Mutating a minibinder against Corynebacterium Tubby C 2

Target sequence (Tubby C 2, possibly a single domain of it): MTTVWWRGAALEGTDAAVATVEGATITADGHRITMVSTSPASLRGVDERGQRYLLRKTSLTVARYAAECGGRPYTVRRTRGRCRDIIDARGITVATTNGHLNGELEVTVQGDCASEALVGDLLFITWALTYVDTPTRRLRY

Starting minibinder, 85 residues: GAEELVRRIIRLIRLGDEDPAVQAEARREIFRLLRELERELGEAGRLVARIVFDIFEEGVNLEPEEVERDLLRIIRRARRRARNQ

The two are predicted to dock like this:
Amino acid sequence: MTTVWWRGAALEGTDAAVATVEGATITADGHRITMVSTSPASLRGVDERGQRYLLRKTSLTVARYAAECGGRPYTVRRTRGRCRDIIDARGITVATTNGHLNGELEVTVQGDCASEALVGDLLFITWALTYVDTPTRRLRY
Amino acid sequence: GAEELVRRIIRLIRLGDEDPAVQAEARREIFRLLRELERELGEAGRLVARIVFDIFEEGVNLEPEEVERDLLRIIRRARRRARNQ
Repeated sequence: MTTVWWRGAALEGTDAAVATVEGATITADGHRITMVSTSPASLRGVDERGQRYLLRKTSLTVARYAAECGGRPYTVRRTRGRCRDIIDARGITVATTNGHLNGELEVTVQGDCASEALVGDLLFITWALTYVDTPTRRLRY
Repeated sequence: GAEELVRRIIRLIRLGDEDPAVQAEARREIFRLLRELERELGEAGRLVARIVFDIFEEGVNLEPEEVERDLLRIIRRARRRARNQ
């Protein structure tokens, strides 16, 4: 179980960043994914090979999202507050997230990331979740 | 009264988030209740409707308990202001 953090435009591990975002493009070793929509209803990206990435809201509130990353489906479900489970096609939780009020997104990867495809999928999904689970608009009415 | 309308809205939000089969009906009923709140409270009801819209359309991430608390606060403030007129 490994924990990393989106802090600003960097996904940071213990000692070093494992991904960065410049403009609309997420870059990590072996991955380059460009966001083409950041609407909370439908967040979309495309990688350098033309694979499409989608995180789409499937509930009234932001309680549930469905992701499709290069044909691989995920369910991204709020568990409590700004915490979510990322669940793969097998029904296995592959990562959890926790959005913090300071704007950071905590990402906990369950077990080892077994494939480069999963690494890319989680990069997209967790970066997209920074648009949903970190404060960009606060209700203070 | 207005507080009961808010509680009904919150129950419908929970139901619509949990059960896709009733989501569209829950959304329609929420909108109907928001119109009733606006008729009863005017500007305060419009503010409540704006908050629900933001939660649904702009992706404001609040739990239903937080939404209920915030909406009831608005309604209670509006009623205090009306009594002080």

The site centers on the target's T58–A63 loop. Binder D17 hydrogen-bonds to the backbone of target L60 and T61 and to the T61 hydroxyl, while binder Q23, R27, I55 and F56 gather around the same stretch. A binder loop carrying N61 and E63 meets target R78, G81, R82 and D133, and helices 3 and 4 reach target Y141. All structures here are modelled, and the effects on binding are computed from them rather than measured. Each variant is made from, and compared with, the best design so far, called the working design.

1. L62F replaces a binder loop leucine that rests against target L139 and hydrogen-bonds through its backbone to target R78. The mutation is predicted to weaken binding. Phenylalanine loses both contacts and only grazes target T61 and R78, although binder P20 gains contact with target R64. The ring probably fits this loop less well.

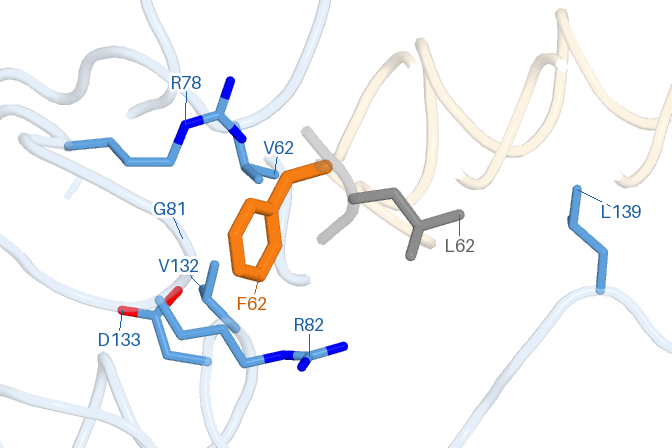
L62F near target R78 and L139, with the old side chain gray, the new one orange and target residues blue. Dashes in these pictures mark polar contacts in a single prediction; the text goes by what most predictions agree on, which may be fewer bonds.

2. I55V shortens a helix 3 residue lying against target T61. The calculation favors it, and it enters the working design. Valine keeps the T61 contact, while binder L62 loses its packing with target L139. A smaller side chain may sit more comfortably here, but the contacts show no clear reason for the gain.

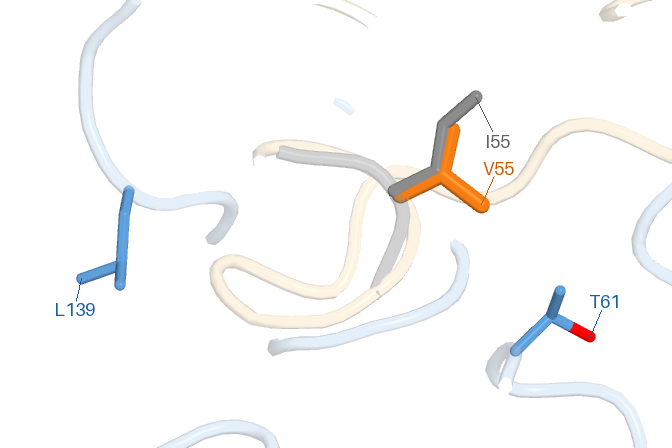
I55V with target T61 and L139.

3. P20E alters a loop proline that skims target R64. The change is predicted to be neutral. Glutamate only brushes target T58 and R64 and forms no salt bridge, so its charge apparently adds little.

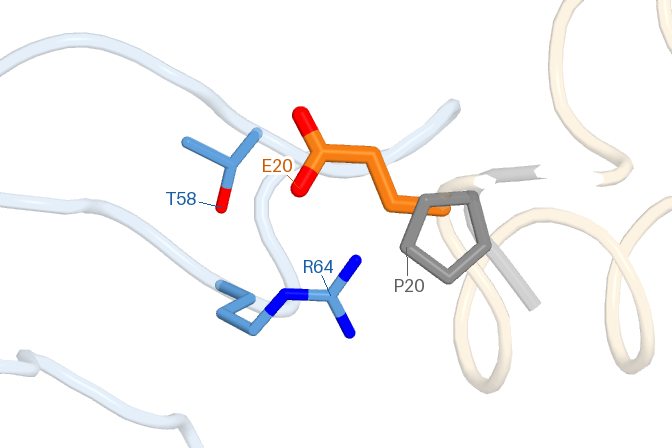
P20E with target T58 and R64.

4. P20E is now combined with F31Y in helix 2 and L47R in helix 3. P20 skims target R64, and the other two have no stable target contact in the working design. In silico, the variant performs about the same. Y31 and R47 find no partner, but E20 forms a salt bridge with target R56. Binder R27 also comes close to target K57, and their repulsion may offset that bridge.

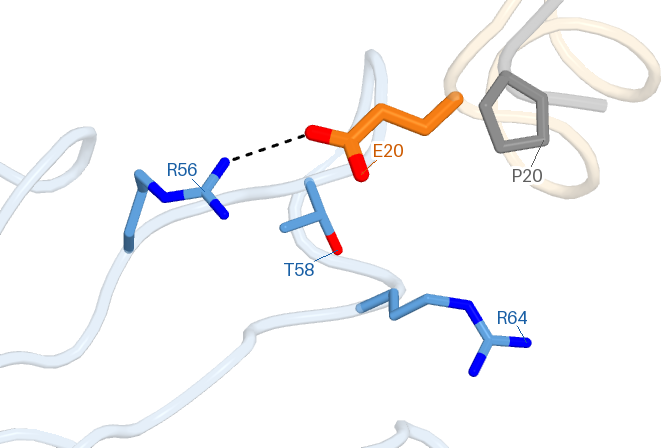
P20E with target R56, T58 and R64.

5. E58D, G59E, N61E and E63F rework the binder loop. E58 and G59 make only glancing contacts, but N61 lies against target V62 and hydrogen-bonds to R78, D133 and, through its own backbone, R82. E63 meets target R80 and hydrogen-bonds to the G81 backbone. The set is strongly disfavored, and the binder cannot be placed reliably. One possible cause is that glutamate at 61 lacks asparagine's side-chain donor and brings negative charge toward target D133.

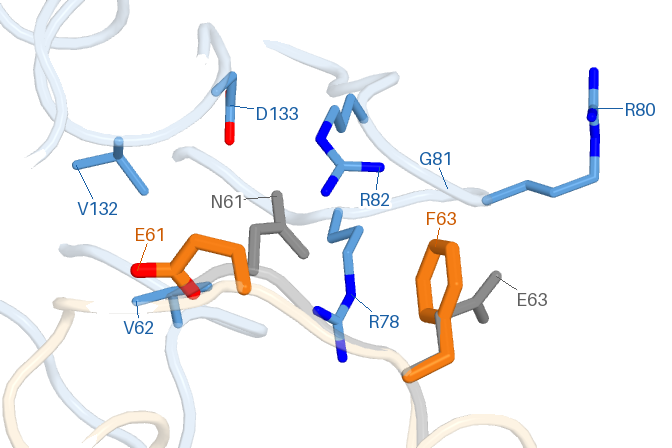
N61E and E63F, overlaid on the earlier pose, with target R78, R80, G81 and D133.

6. V55Y, E58N and G59N replace the valine against target T61 and two loop residues that brush target P40. Together they are predicted to weaken binding greatly. Y55 still meets T61, N58 has no lasting contact, and N59 presses against target P40, A41, K57 and V62, hydrogen-bonding to K57. Binder N61 adds a bond to the target V132 backbone. Extra contacts need not help: the larger residues at 55 and 59 may crowd the interface, or the loop may need glycine's flexibility.

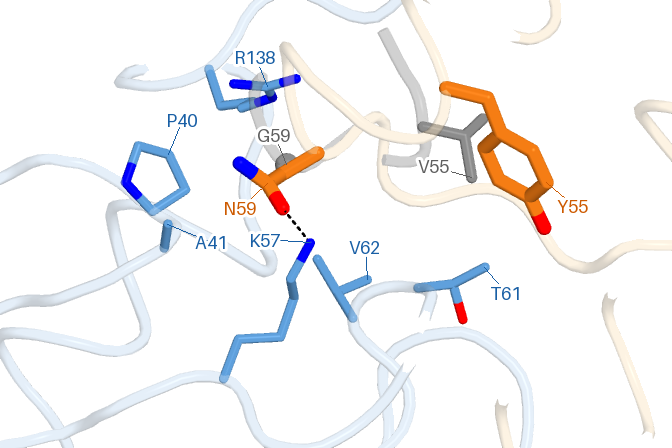
G59N and V55Y with target P40, K57, T61 and V62.

7. E40L removes a charge from helix 2 at a position with no stable target contact. Predicted binding is essentially unchanged, presumably because leucine also stays out of the interface.

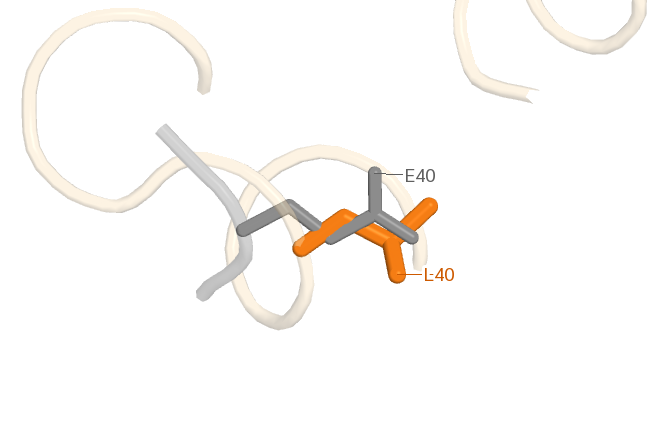
E40L, with no target residue near enough to draw.

8. L33N makes another noncontacting helix 2 residue polar. The calculation is indifferent to it. Asparagine does not engage the target either, and a new salt bridge between binder E66 and target R82 brings no evident advantage.

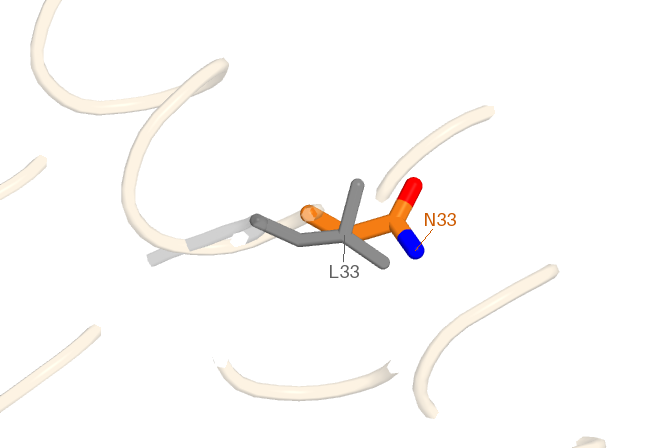
L33N, with no target residue in range.

9. D17R, D54H, E63Q and P64S change the hydrogen-bonding partners of target L60/T61 (D17) and G81 (E63), plus residues that graze target Y141 (D54) and R78 (P64). The variant underperforms badly in silico and has no dependable binding mode. Arginine cannot accept hydrogen bonds as aspartate does, which makes D17R a plausible cause, though it is not isolated.

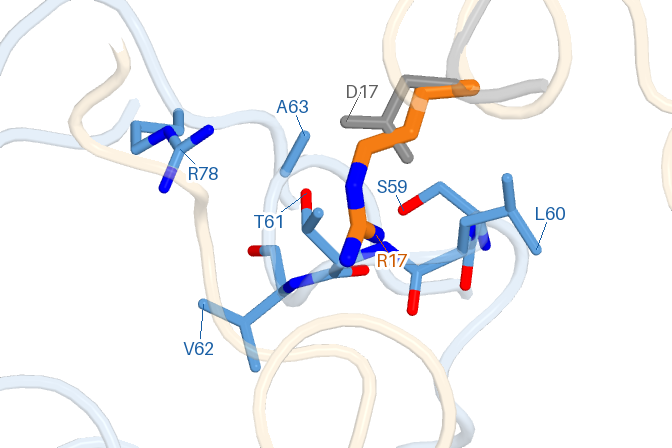
D17R, overlaid on the earlier pose, with target S59, L60, T61 and A63.

10. E18D, R27F, E58K and E63H replace light contacts with target R64 (E18) and P40 (E58), and firmer ones with target L60 (R27) and R80/G81 (E63). This combination is predicted to be highly deleterious. The binder shifts, with H63 now hydrogen-bonding to target D133 and the V132 backbone, and F27 losing touch with L60. Some new packing appears, but binder D17 and Q23 come away from target S59, and V55 from target T61. The new arrangement seems to fit the central target loop poorly.

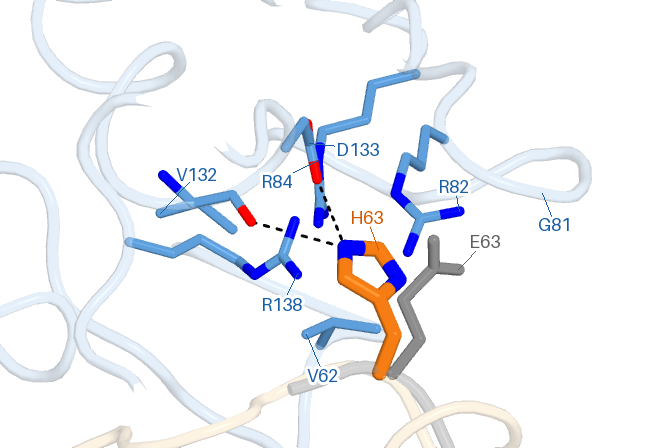
E63H with target G81, R82, V132 and D133, the old binder overlaid on the new pose.

11. P20A, V55Y, E58K and N61D affect two peripheral residues (P20 and E58), the valine at target T61, and the asparagine linking target R78 and D133. The calculation strongly disfavors the result and gives no trustworthy placement. An acid facing target D133 and a bulky ring at 55 are both reasonable suspects.

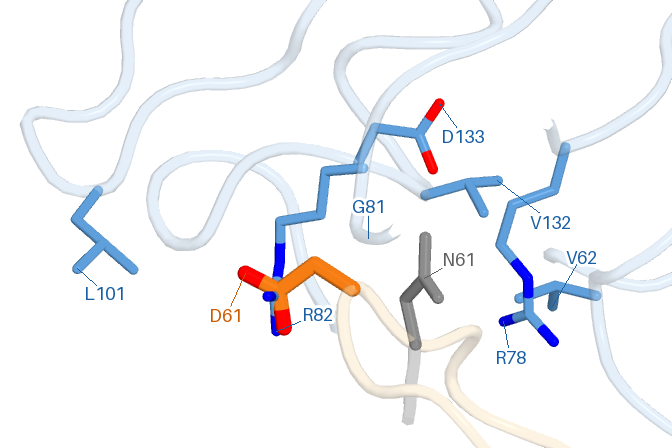
N61D, overlaid on the earlier pose, with target V62, R78, R82 and D133.

12. D17E, A26G and E63G alter the aspartate bonded to target L60/T61, an alanine just reaching L60, and the glutamate bonded to target G81. Predicted binding falls sharply, and the modelled position of the binder becomes uncertain. D17E keeps the charge but may be too long for the hydrogen-bond geometry. The glycines could also loosen helix 2 and the binder loop.

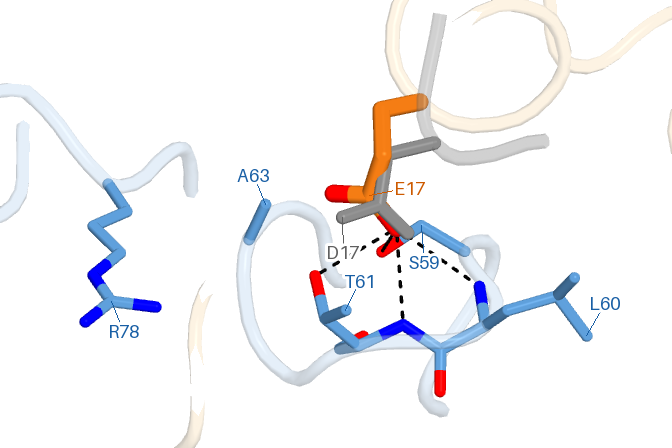
D17E with target S59, L60, T61 and A63.

13. Q23I, L33N, E58K and D70L come together. Q23 sits against target S59 and L60, E58 skims target P40, and the other two have no stable contact. The set is predicted to strengthen binding, and all four join the working design. I23 keeps the same partners, K58 stays peripheral, and N33 and L70 make no lasting contact. Binder G16 gains a backbone-to-backbone hydrogen bond with target L60, and the E66 salt bridge to target R82 returns. Since L33N and that bridge accompany a neutral result in variant 8, a better hydrophobic match between I23 and L60 is an appealing explanation, but no variant tests it alone.

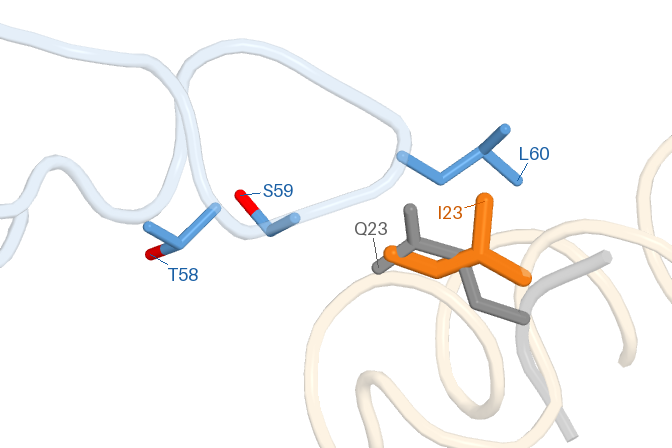
Q23I with target T58, S59 and L60.

14. P20E, E29R and R79E change a proline that now brushes target T58 and reverse two charges outside the interface. The net effect is predicted to be neutral. E20 contacts target T58 and forms a salt bridge with R56, while R29 and E79 stay uninvolved. As in variant 4, binder R27 approaches target K57, possibly cancelling the benefit.

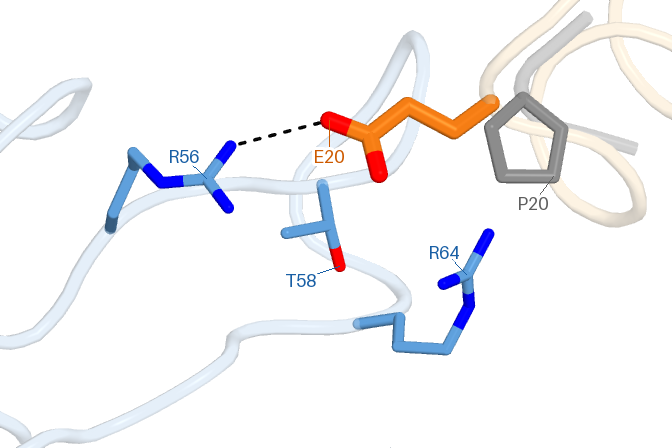
P20E beside target R56, T58 and R64.

15. L12A, P20S, N61Q and E63P replace faint contacts with target L60 (L12) and T58 (P20), along with the loop residues bonded to target R78, D133 and G81. The variant falls far behind in silico, with no convincing docked arrangement. Glutamine keeps the amide but may overreach, and proline both removes the glutamate side chain and restricts the backbone.

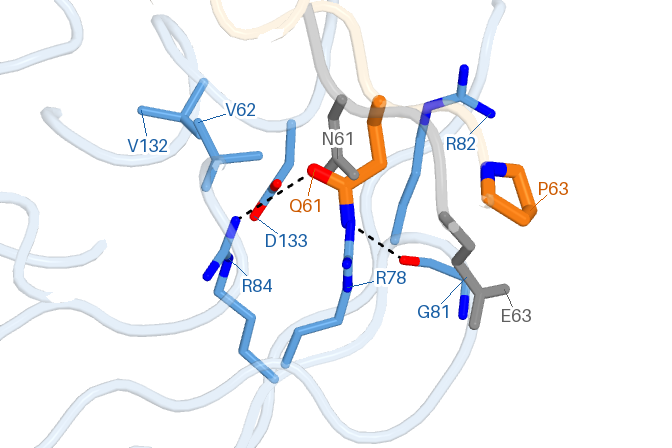
N61Q and E63P, overlaid on the earlier pose, with target R78, G81, R82 and D133.

16. R27S, I30V and I74H replace an arginine lying against target L60, an isoleucine that just reaches it, and a helix 4 residue currently without a stable contact. They are predicted to be beneficial and are all kept. S27 only grazes L60, V30 has no lasting contact, and H74 lightly meets target Y141. These contacts do not explain the gain, although removing a positive charge near target K57 may help.

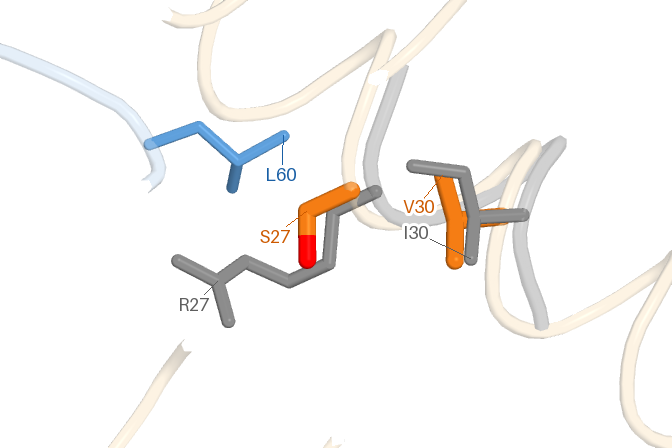
R27S and I30V with target L60.

Variant 16 is the best design overall, carrying Q23I, R27S, I30V, L33N, I55V, E58K, D70L and I74H. It far outperforms the starting design in silico, and its interface is modelled with confidence.

Final sequence: GAEELVRRIIRLIRLGDEDPAVIAEASREVFRNLRELERELGEAGRLVARIVFDVFEKGVNLEPEEVERLLLRHIRRARRRARNQ

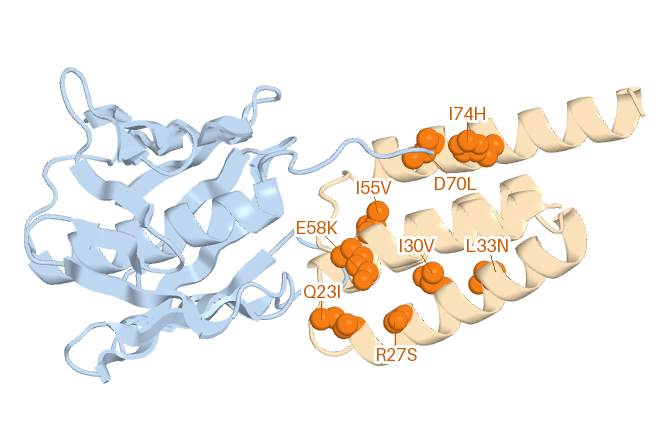
The final complex, with the target pale blue, the binder pale orange and side chains that differ from the start as orange spheres.

The predictions favor a binder that holds the target's S59–A63 stretch with both hydrogen bonds and nonpolar packing. Binder D17 and the G16 backbone supply hydrogen bonds, while I23, a compact V55 and aromatic F56 cover target L60 and T61. In the binder loop, they favor a short neutral amide at 61, between target R78 and D133, and glutamate at 63, beside target R80 and G81. Binder E66 pairs with target R82, V60 covers target L139, and I51, D54 and L70 surround target Y141, with D54 adding a hydrogen bond.

The calculations argue against replacing binder D17, N61 or E63, even conservatively, although these were only ever changed alongside other mutations. The same caveat applies to tyrosine at 55 and to replacing G59, whereas phenylalanine at 62 is disfavored on its own. Extra salt bridges at the rim, and single mutations outside the interface, bring little predicted benefit.